# Reading a nanobody interface on a DUF4440 protein, swap by swap

An arginine projects from a strand of the target, the DUF4440 domain-containing protein from Chromobacterium, and meets acidic side chains from separate loops of a nanobody. Nearby, the nanobody's long CDR3 loop lies against a largely hydrophobic surface of helices and strands. Every structure here, and every gain, loss or tie, is estimated by computation rather than measured.

Target sequence: MEDTDRLYRHLIDKEAALLTKAIRRDVAMLDRMIADDFLEFGASGTAFGKREVLQQLPAAEDGPAIHAQDFQARRLGEDVVQITFKSVRAPASSAPRYTLRSSIWRRRDNAWQMVFHQGTVTEPFAVV

Starting nanobody: EVQLLESGGGLVQPGGSLRLSCAASGFTFSRYDMSWVRQAPGKGPEWVSGIQGGTGSIYYARSVKGRFTISRDNSKNTLYLQMNSLRAEDTAVYYCARERWDYYFIIVSDPFDYRGQGTLVTVSS

Backbone model:
């Protein structure tokens, strides 16, 4: 029942919501949840920001769902939380992709937004 | 410029074997997961097998498991598919494919961003 535990659950719920089709198609919600200076490092060695997300994600075709598990959160500063988790995506037309993920969330103006995300491909793990 | 060049296809009798190769260039091969995808006449693409770049983890479609073996040689930038116990239904053009990255926010329907020209495998009496 600690304030920190409530914050971590809140942010993990926001992270999980970003995996849903409903949020992915909601430009206004994405705009609210993603910081203007957002940066993602893609596993291919490319980087992109919020503009690319807002242009591409709401219009994307339905793909296989991302399953996420083993969420952990830790506070890096009063207004900064890191969330780590594992994910797997298994489209019918390709091999499963297992990924370790890290997101940085930052509070500004009483709103928490994702400012950074990176995934790192890893070996298969037990799916729960 | 990314290039994927498949070779090793041909005509083979049922029960026979073929070894496919894919020469890769224009990118850091060892960083990418690679797959073999095949397309039989009149059908859509079918994923056959994949191998991860970093971990080397290997996956097979149920239809080929136990008969096909995927491998890679990162020092030669080459992907391989050893095909044994071939059947008529294995007749297809086989493509070497580079797996598209799993971006958190940018998800596309096609899991592959590059494919080669393909190599024809015909299994016939």
């Amino acid at each position: 029942m600690e304030d920190t535990d409530r914050l971590y659950r809140h942010l993990i719920d926001k992270e999980a919501a970003l995996l849903t089709k409903a949020i992915r198609r909601d430009v206004a919600m994405l705009d609210r949840m993603i910081a203007d200076d957002f940066l993602e490092f893609g596993a291919s060695g490319t980087a992109f920001g919020k503009r690319e997300v807002l242009q591409q994600l709401p219009a994307a075709e339905d793909g296989p769902a991302i399953h996420a598990q083993d969420f952990q959160a830790r506070r890096l500063g009063e207004d900064v939380v890191q969330i780590t988790f594992k994910s797997v995506r298994a489209p019918a037309s390709s091999a499963p992709r297992y990924t370790l993920r890290s997101s940085i969330w930052r509070r500004r103006d009483n709103a928490w937004q994702m400012v950074f995300h990176q995934g790192t491909v890893t070996e298969p793990f037990a799916v729960v | 410029e990314v290039q994927l060049l498949e070779s090793g296809g041909g005509l083979v009798q049922p029960g026979g074997s073929l070894r496919l190769s894919c020469a890769a260039s224009g990118f850091t091969f060892s960083r990418y997961d690679m797959s073999w995808v095949r397309q039989a006449p009149g059908k859509g693409p079918e994923w056959v097998s994949g191998i991860q770049g970093g971990t080397g983890s290997i996956y097979y479609a149920r239809s080929v498991k136990g008969r096909f073996t995927i491998s890679r040689d990162n020092s030669k930038n080459t992907l391989y598919l050893q095909m044994n116990s071939l059947r008529a239904e294995d007749t297809a053009v086989y493509y070497c494919a580079r797996e598209r990255w799993d971006y958190y926010f940018i998800i596309v329907s096609d899991p592959f961003d590059y494919r080669g020209q393909g190599t024809l495998v015909t299994v016939s009496s």

That arginine is the target's Arg97. Each design below makes one or more swaps in the binder and is compared with the working design, the best one so far.

## Tyr104 to Glu

The binder's Tyr104, in CDR3, packs against the target's Glu15, Leu19, Phe85, Arg101, Met114 and His117. It also hydrogen-bonds to Glu15 and, through its backbone, to Glu40. With glutamate here, the design ranks lower, and no reliable pose emerges. Losing the ring and bringing negative charge near target glutamates are both plausible costs.

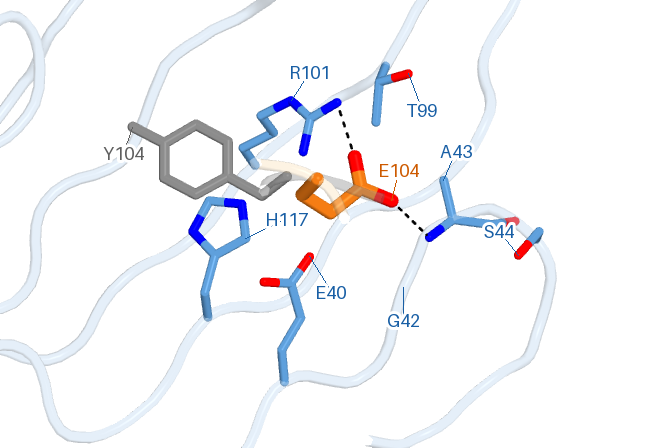
Tyr104 to Glu, with the old side chain gray, the new one orange, and target residues including Glu40, Arg101 and His117 blue. These views use one predicted model apiece and draw its polar contacts as dashes; the text counts only contacts that most of the models share.

## Tyr104 to Arg

Arginine offers the same site, between the target's Glu15 and Phe85, a long, positive side chain. Predicted affinity falls. The binder's placement is uncertain, but since neither charge helps, the site probably favors the tyrosine's shape and hydroxyl.

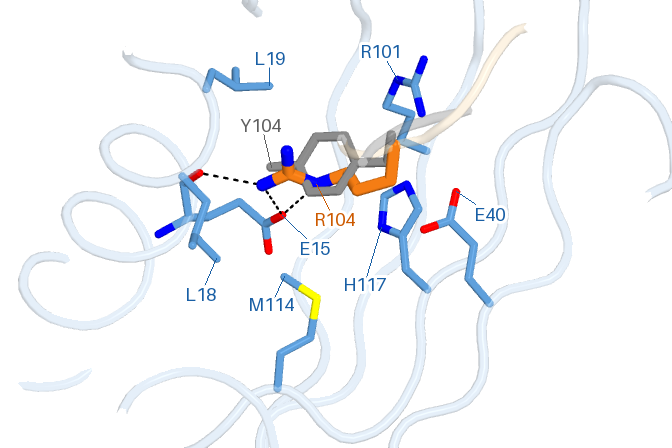
Tyr104 to Arg among the target's Glu15, Leu19, Glu40 and Arg101.

## Ile106 to Asp

Further along CDR3, Ile106 rests on the target's Phe48 and Gln56. Swapping it for aspartate lowers the ranking. The new contacts cannot be read with confidence, though a carboxylate is likely a poor partner for a phenyl ring.

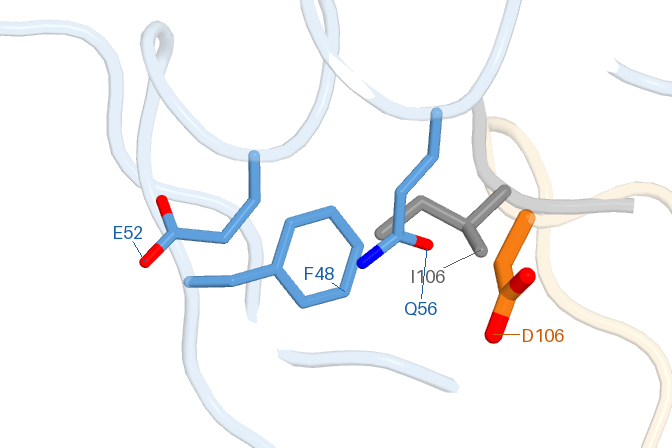
Ile106 to Asp beside the target's Phe48, Glu52 and Gln56.

## Phe105 to Tyr

The binder's Phe105 sits among the target's Leu18, Ile34, Phe38, Val53, Leu57 and Met114, and tyrosine adds only a hydroxyl. The design ranks lower and has no dependable pose. This greasy pocket may offer the hydroxyl neither room nor a hydrogen-bond partner.

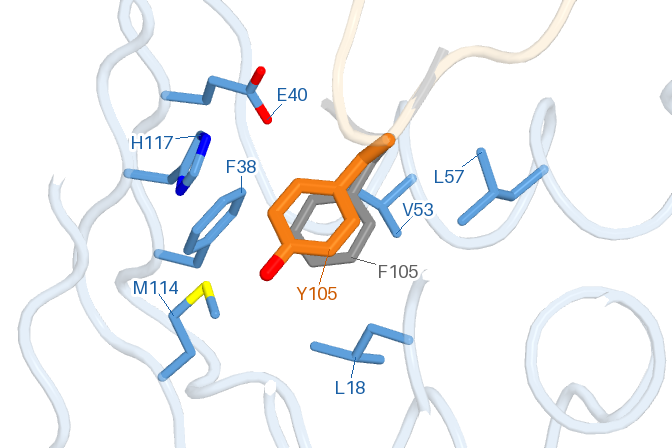
Phe105 to Tyr with the target's Leu18, Phe38, Val53, Leu57 and Met114.

## Ile106 to Gly and Ile107 to Tyr

Glycine removes the side chain that meets the target's Phe48 and Gln56, while tyrosine replaces Ile107, which touches the target's Arg24, Ile66 and Arg89. Predicted affinity falls, and the pose is unresolved. Lost packing, a floppier loop or crowding by the new ring could each contribute.

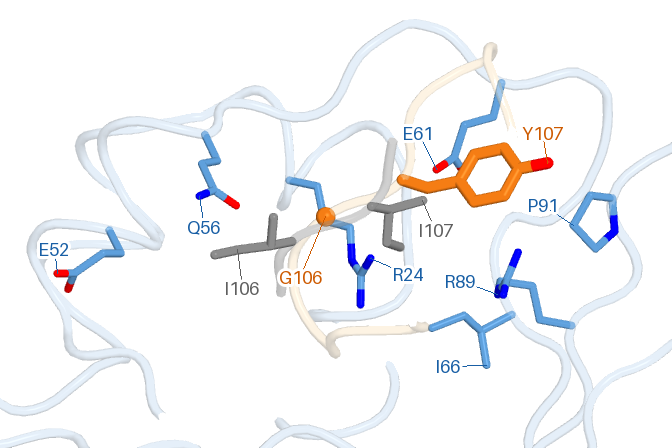
Ile106 to Gly and Ile107 to Tyr near the target's Arg24, Gln56, Ile66 and Arg89.

## Trp101 to Gln

Trp101 in CDR3 leans on the target's Ala43. With glutamine in its place, the ranking is about level, so the swap is not kept. Gln101 touches both Ala43 and Ser44, while the binder's Tyr104 loses its packing against the target's Glu15. The large ring appears dispensable in this setting.

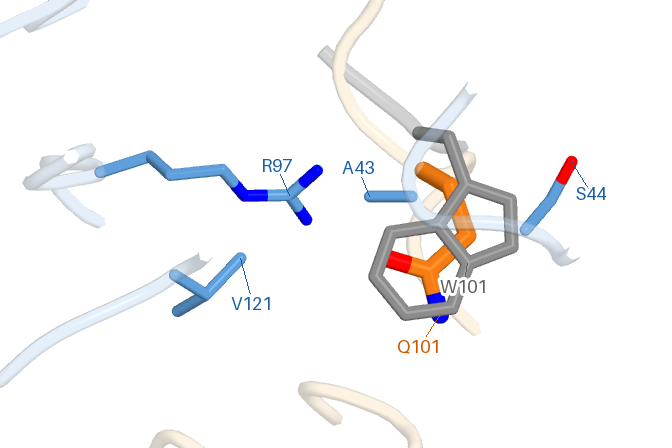
Trp101 to Gln with the target's Ala43, Ser44, Arg97 and Val121.

## Arg100 to Gln and Tyr104 to Ala

The binder's Arg100, whose backbone hydrogen-bonds to the target's Arg97, becomes glutamine, and alanine replaces the Tyr104 ring that lies against the target's Leu19 and Phe85. The pair ranks lower, without a trustworthy pose. Emptying the tyrosine's pocket is a plausible cause, but the swaps are not separated here.

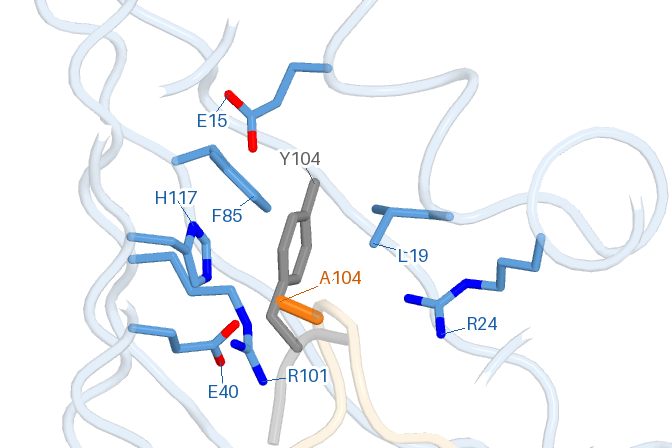
Tyr104 to Ala amid the target's Glu15, Leu19, Phe85 and His117.

## Tyr104 to Asp

Aspartate now replaces the tyrosine that reaches the target's Glu15 and His117. Predicted affinity drops, and the binding geometry is uncertain. As with the other replacements here, the likely problem is that nothing reproduces a broad ring tipped with a hydrogen-bonding group.

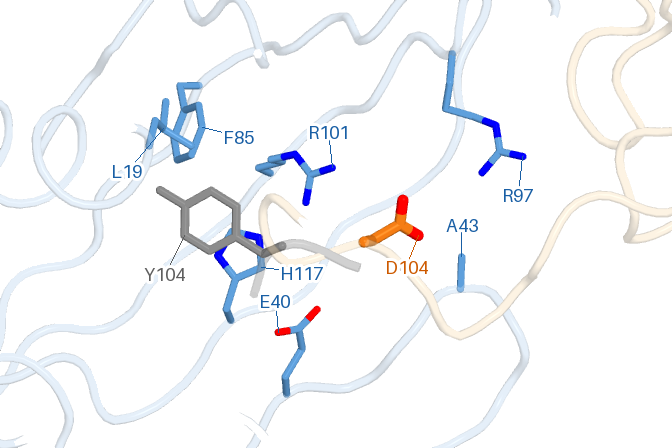
Tyr104 to Asp, with the variant laid onto the earlier design's pose, near the target's Leu19, Glu40, Phe85 and His117.

## Tyr59 to Phe

In CDR2, Tyr59 lies against the target's loop residues Ala95, Pro96 and Pro124. Phenylalanine removes just its hydroxyl. This design ranks far higher and becomes the working design.

Phe59 keeps those contacts and adds the target's Tyr98. Aromatic rings pack well against prolines, and without a hydroxyl that needs water or a polar partner, this ring may settle more comfortably into the patch.

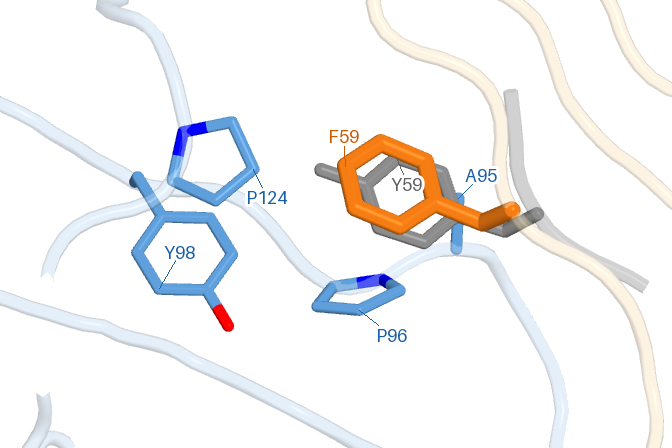
Tyr59 to Phe against the target's Ala95, Pro96, Tyr98 and Pro124.

## Asp102 to Leu

Asp102 in CDR3 forms salt bridges with the target's Arg89 and Arg101, touches Arg97 and hydrogen-bonds to Thr99. Leucine has a similar branched shape but no charge. Predicted affinity falls sharply.

Leu102 only packs against Arg89, and the binder's Arg100 loses its backbone bond to Arg97. A hydrophobic side chain probably suits this polar, arginine-rich spot poorly.

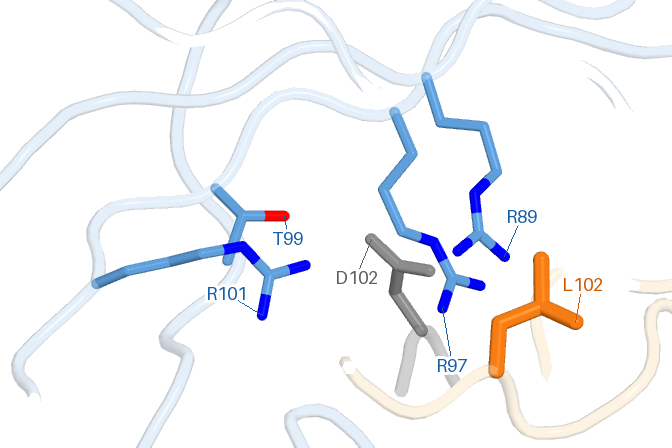
Asp102 to Leu among the target's Arg89, Arg97, Thr99 and Arg101.

## Phe105 to Val and Pro111 to Ser

Valine replaces Phe105 in the pocket around the target's Phe38 and Leu57, and serine replaces Pro111, which touches the target's Ser94. The design ranks far lower and cannot be placed reliably. An underfilled pocket and a less rigid CDR3 are both possible explanations.

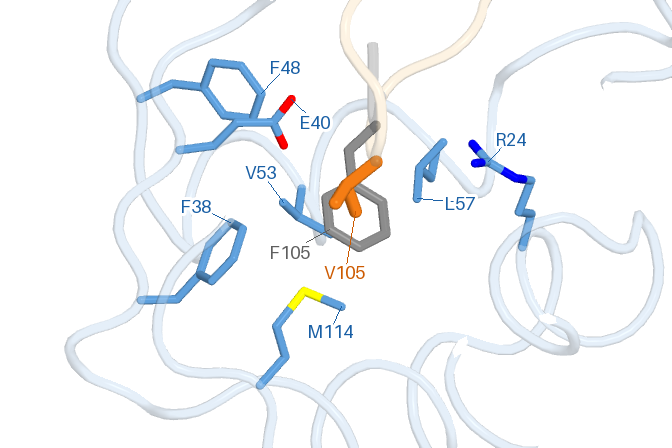
Phe105 to Val with the target's Phe38, Val53, Leu57 and Met114.

## Phe59 to Ile

The binder's Phe59 spans the target's Ala95, Pro96, Tyr98 and Pro124. Isoleucine keeps the position hydrophobic but is branched. Predicted affinity falls steeply, leaving no clear pose. The patch seems to need a flat ring as well as nonpolar character.

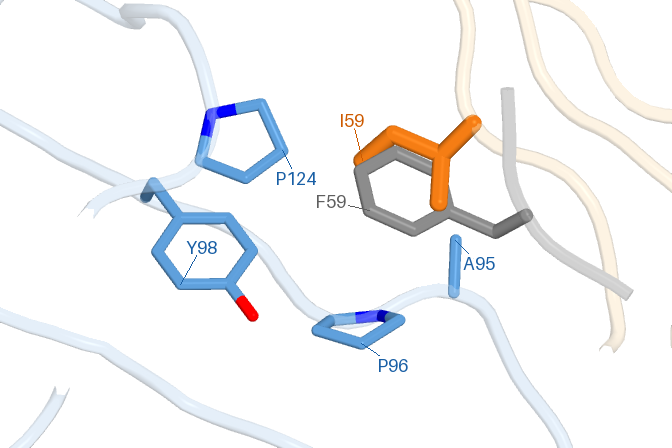
Phe59 to Ile beside the target's Ala95, Pro96, Tyr98 and Pro124.

## Gln52 to Ser and Arg100 to Asn

Gln52 in CDR2, which only grazes the target's Val121 and Thr122, becomes serine. Arg100, with its backbone bond to the target's Arg97, becomes asparagine. Together they rank far lower. The pose is uncertain, and the modest original contacts do not explain so large a loss.

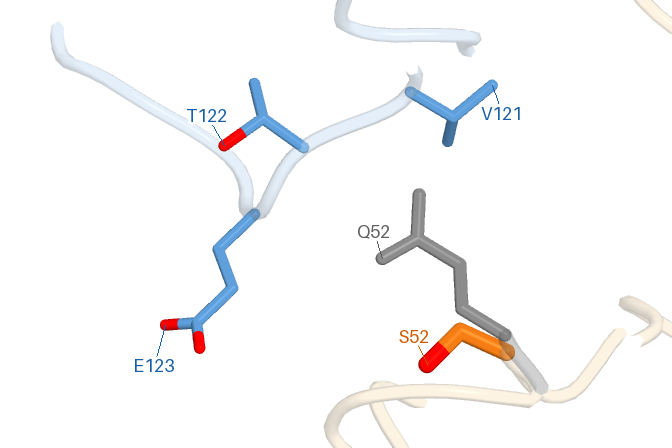
Gln52 to Ser near the target's Val121, Thr122 and Glu123.

## Phe59 to Tyr and Ile106 to Leu

This design restores the hydroxyl on the ring facing the target's Pro96 and Tyr98, and puts leucine where Ile106 meets the target's Phe48 and Gln56. Predicted affinity falls a long way.

Tyr59 now holds no consistent contact, and Leu106 merely brushes Gln56. The earlier comparison of tyrosine with phenylalanine suggests the hydroxyl contributes, while leucine's share is unknown.

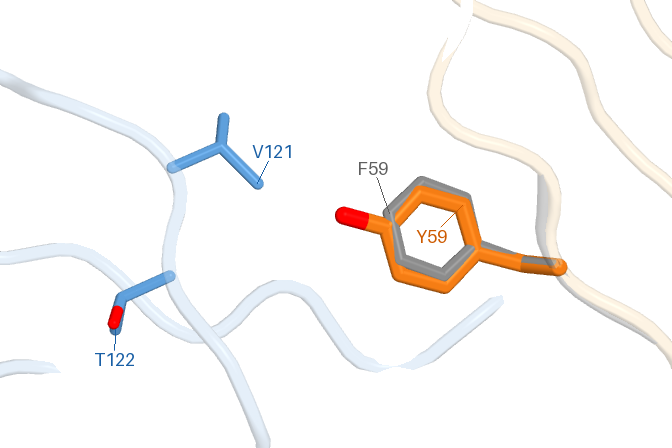
Phe59 to Tyr, with the old binder laid onto the new pose, near the target's Val121 and Thr122.

## Phe59 to Leu and Ile106 to Leu

Leucine replaces both Phe59, on the target's proline-rich patch, and Ile106, on its Phe48 and Gln56. The result ranks far lower.

Leu106 keeps its partners, but Leu59 reaches only Pro96, and a new hydrogen bond from the binder's Ser57 to the target's Glu123 does not compensate. The contacts point toward the missing ring, although neither swap is tested alone.

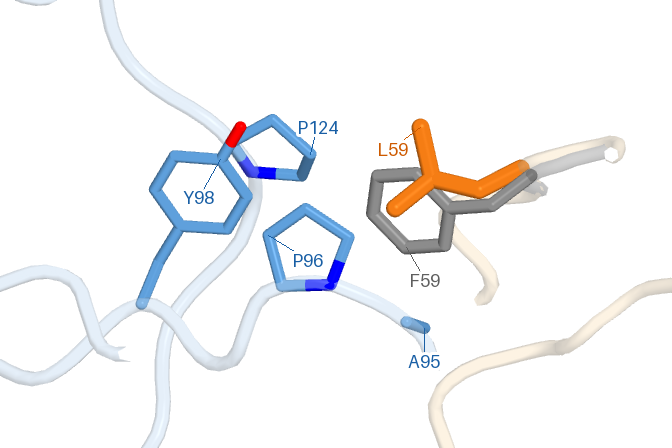
Phe59 to Leu with the target's Ala95, Pro96, Tyr98 and Pro124.

## Arg100 to Asn

The binder's Arg100 contacts the target's Arg97 through its backbone, and this time asparagine is the only swap. Predicted affinity rises, and the working design takes on Asn100.

The backbone bond persists, while the binder's Ile107 gains packing against the target's Leu57 and Ala60. The benefit may be indirect, through a shifted loop or less positive charge near the target's arginines. It also suggests that the earlier paired loss comes from Gln52 to Ser, alone or in combination.

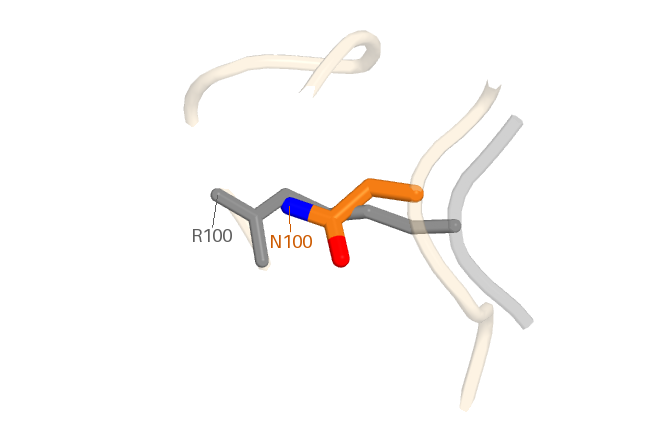
Arg100 to Asn, with no target residue close enough to be drawn.

## Asp102 to Ser and Tyr103 to Asp

In the working design, Asp102 forms a salt bridge with the target's Arg89 and touches Arg97. Tyr103 packs against the target's Gly42, Ser44 and Phe48 and hydrogen-bonds to Ser44 and Thr46. Swapping them for serine and aspartate moves the negative charge one place along CDR3. The design ranks higher, and both swaps carry forward.

Both new residues bond to Arg89 through their backbones. Asp103 retains the bonds to Ser44 and Thr46 and adds others to the backbone of the target's Ala43 and Ser44. Backbone amides are good carboxylate partners, which may outweigh the like charge of the target's nearby Glu40.

Elsewhere, the binder's Trp101 gains the target's Arg97 and Val121, and its Phe105 gains Arg24. The binder's Asn100 loses its bond to Arg97, and its Ile107 leaves Leu57 and Ala60. Neither swap can be credited alone.

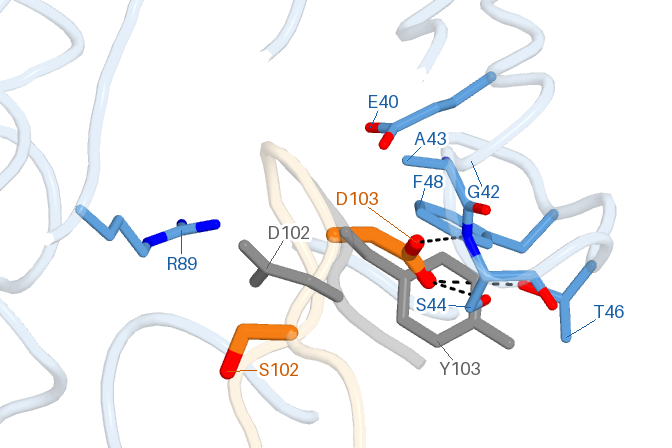
Asp102 to Ser and Tyr103 to Asp with the target's Glu40, Ala43, Ser44, Thr46 and Arg89.

## Asp33 to Tyr

Asp33 in CDR1 forms a salt bridge with the target's Arg97. With tyrosine there, predicted affinity falls, so aspartate stays. Tyr33 packs against the target's Val121 instead. The binder's Asn100 regains its backbone bond to Arg97, while its Thr55 loses contact with the target's Thr122. The new contacts apparently do not repay the lost charge pair.

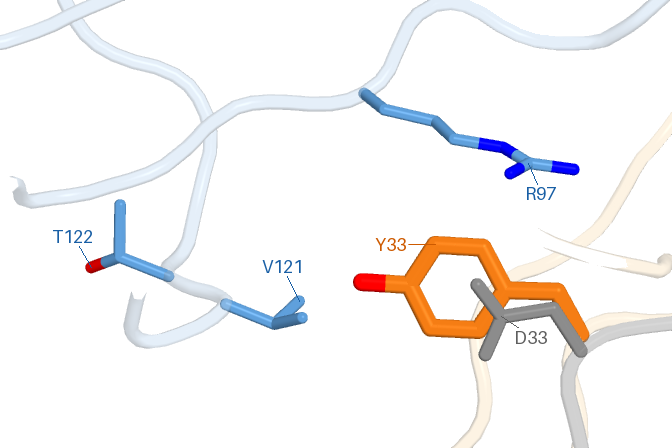
Asp33 to Tyr beside the target's Arg97, Val121 and Thr122.

## The resulting design

The best design carries Tyr59 to Phe, Arg100 to Asn, Asp102 to Ser and Tyr103 to Asp. It ranks far higher than the start, and its interface is predicted with confidence.

Final nanobody: EVQLLESGGGLVQPGGSLRLSCAASGFTFSRYDMSWVRQAPGKGPEWVSGIQGGTGSIFYARSVKGRFTISRDNSKNTLYLQMNSLRAEDTAVYYCARENWSDYFIIVSDPFDYRGQGTLVTVSS

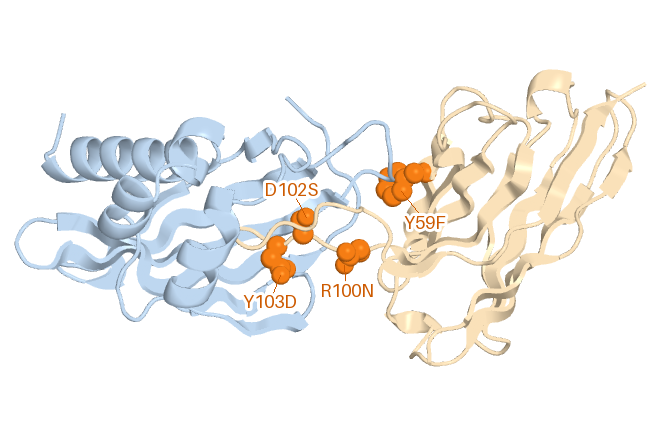
The whole final complex, with the target pale blue, the binder pale orange, and side chains that differ from the start as orange spheres.

## What this target wants from a binder

The predictions favor a hydrophobic core in the binder's CDR3: Tyr104 to fill a pocket and bond to the target's Glu15, Phe105 for the greasy pocket next door, and Ile106 against the target's Phe48. In CDR2, they favor a plain phenyl ring at position 59 for the target's proline-rich patch.

Around these, they favor well-placed polar groups. The binder's Asp33 and Glu99 pair with the target's Arg97, though Glu99 is never varied. Asparagine is preferred to arginine at binder position 100, and Ser102 with Asp103 is favored as a pair, engaging the target's Arg89 and the stretch from Ala43 to Thr46. Binder position 101 tolerates glutamine in the starting design.

In the binder, the predictions argue against charge at 104, aspartate at 106, leucine at 102, tyrosine at 33, a ring hydroxyl at 59 or 105, and an aliphatic side chain at 59. They also suggest caution with Gln52, however light its contacts look.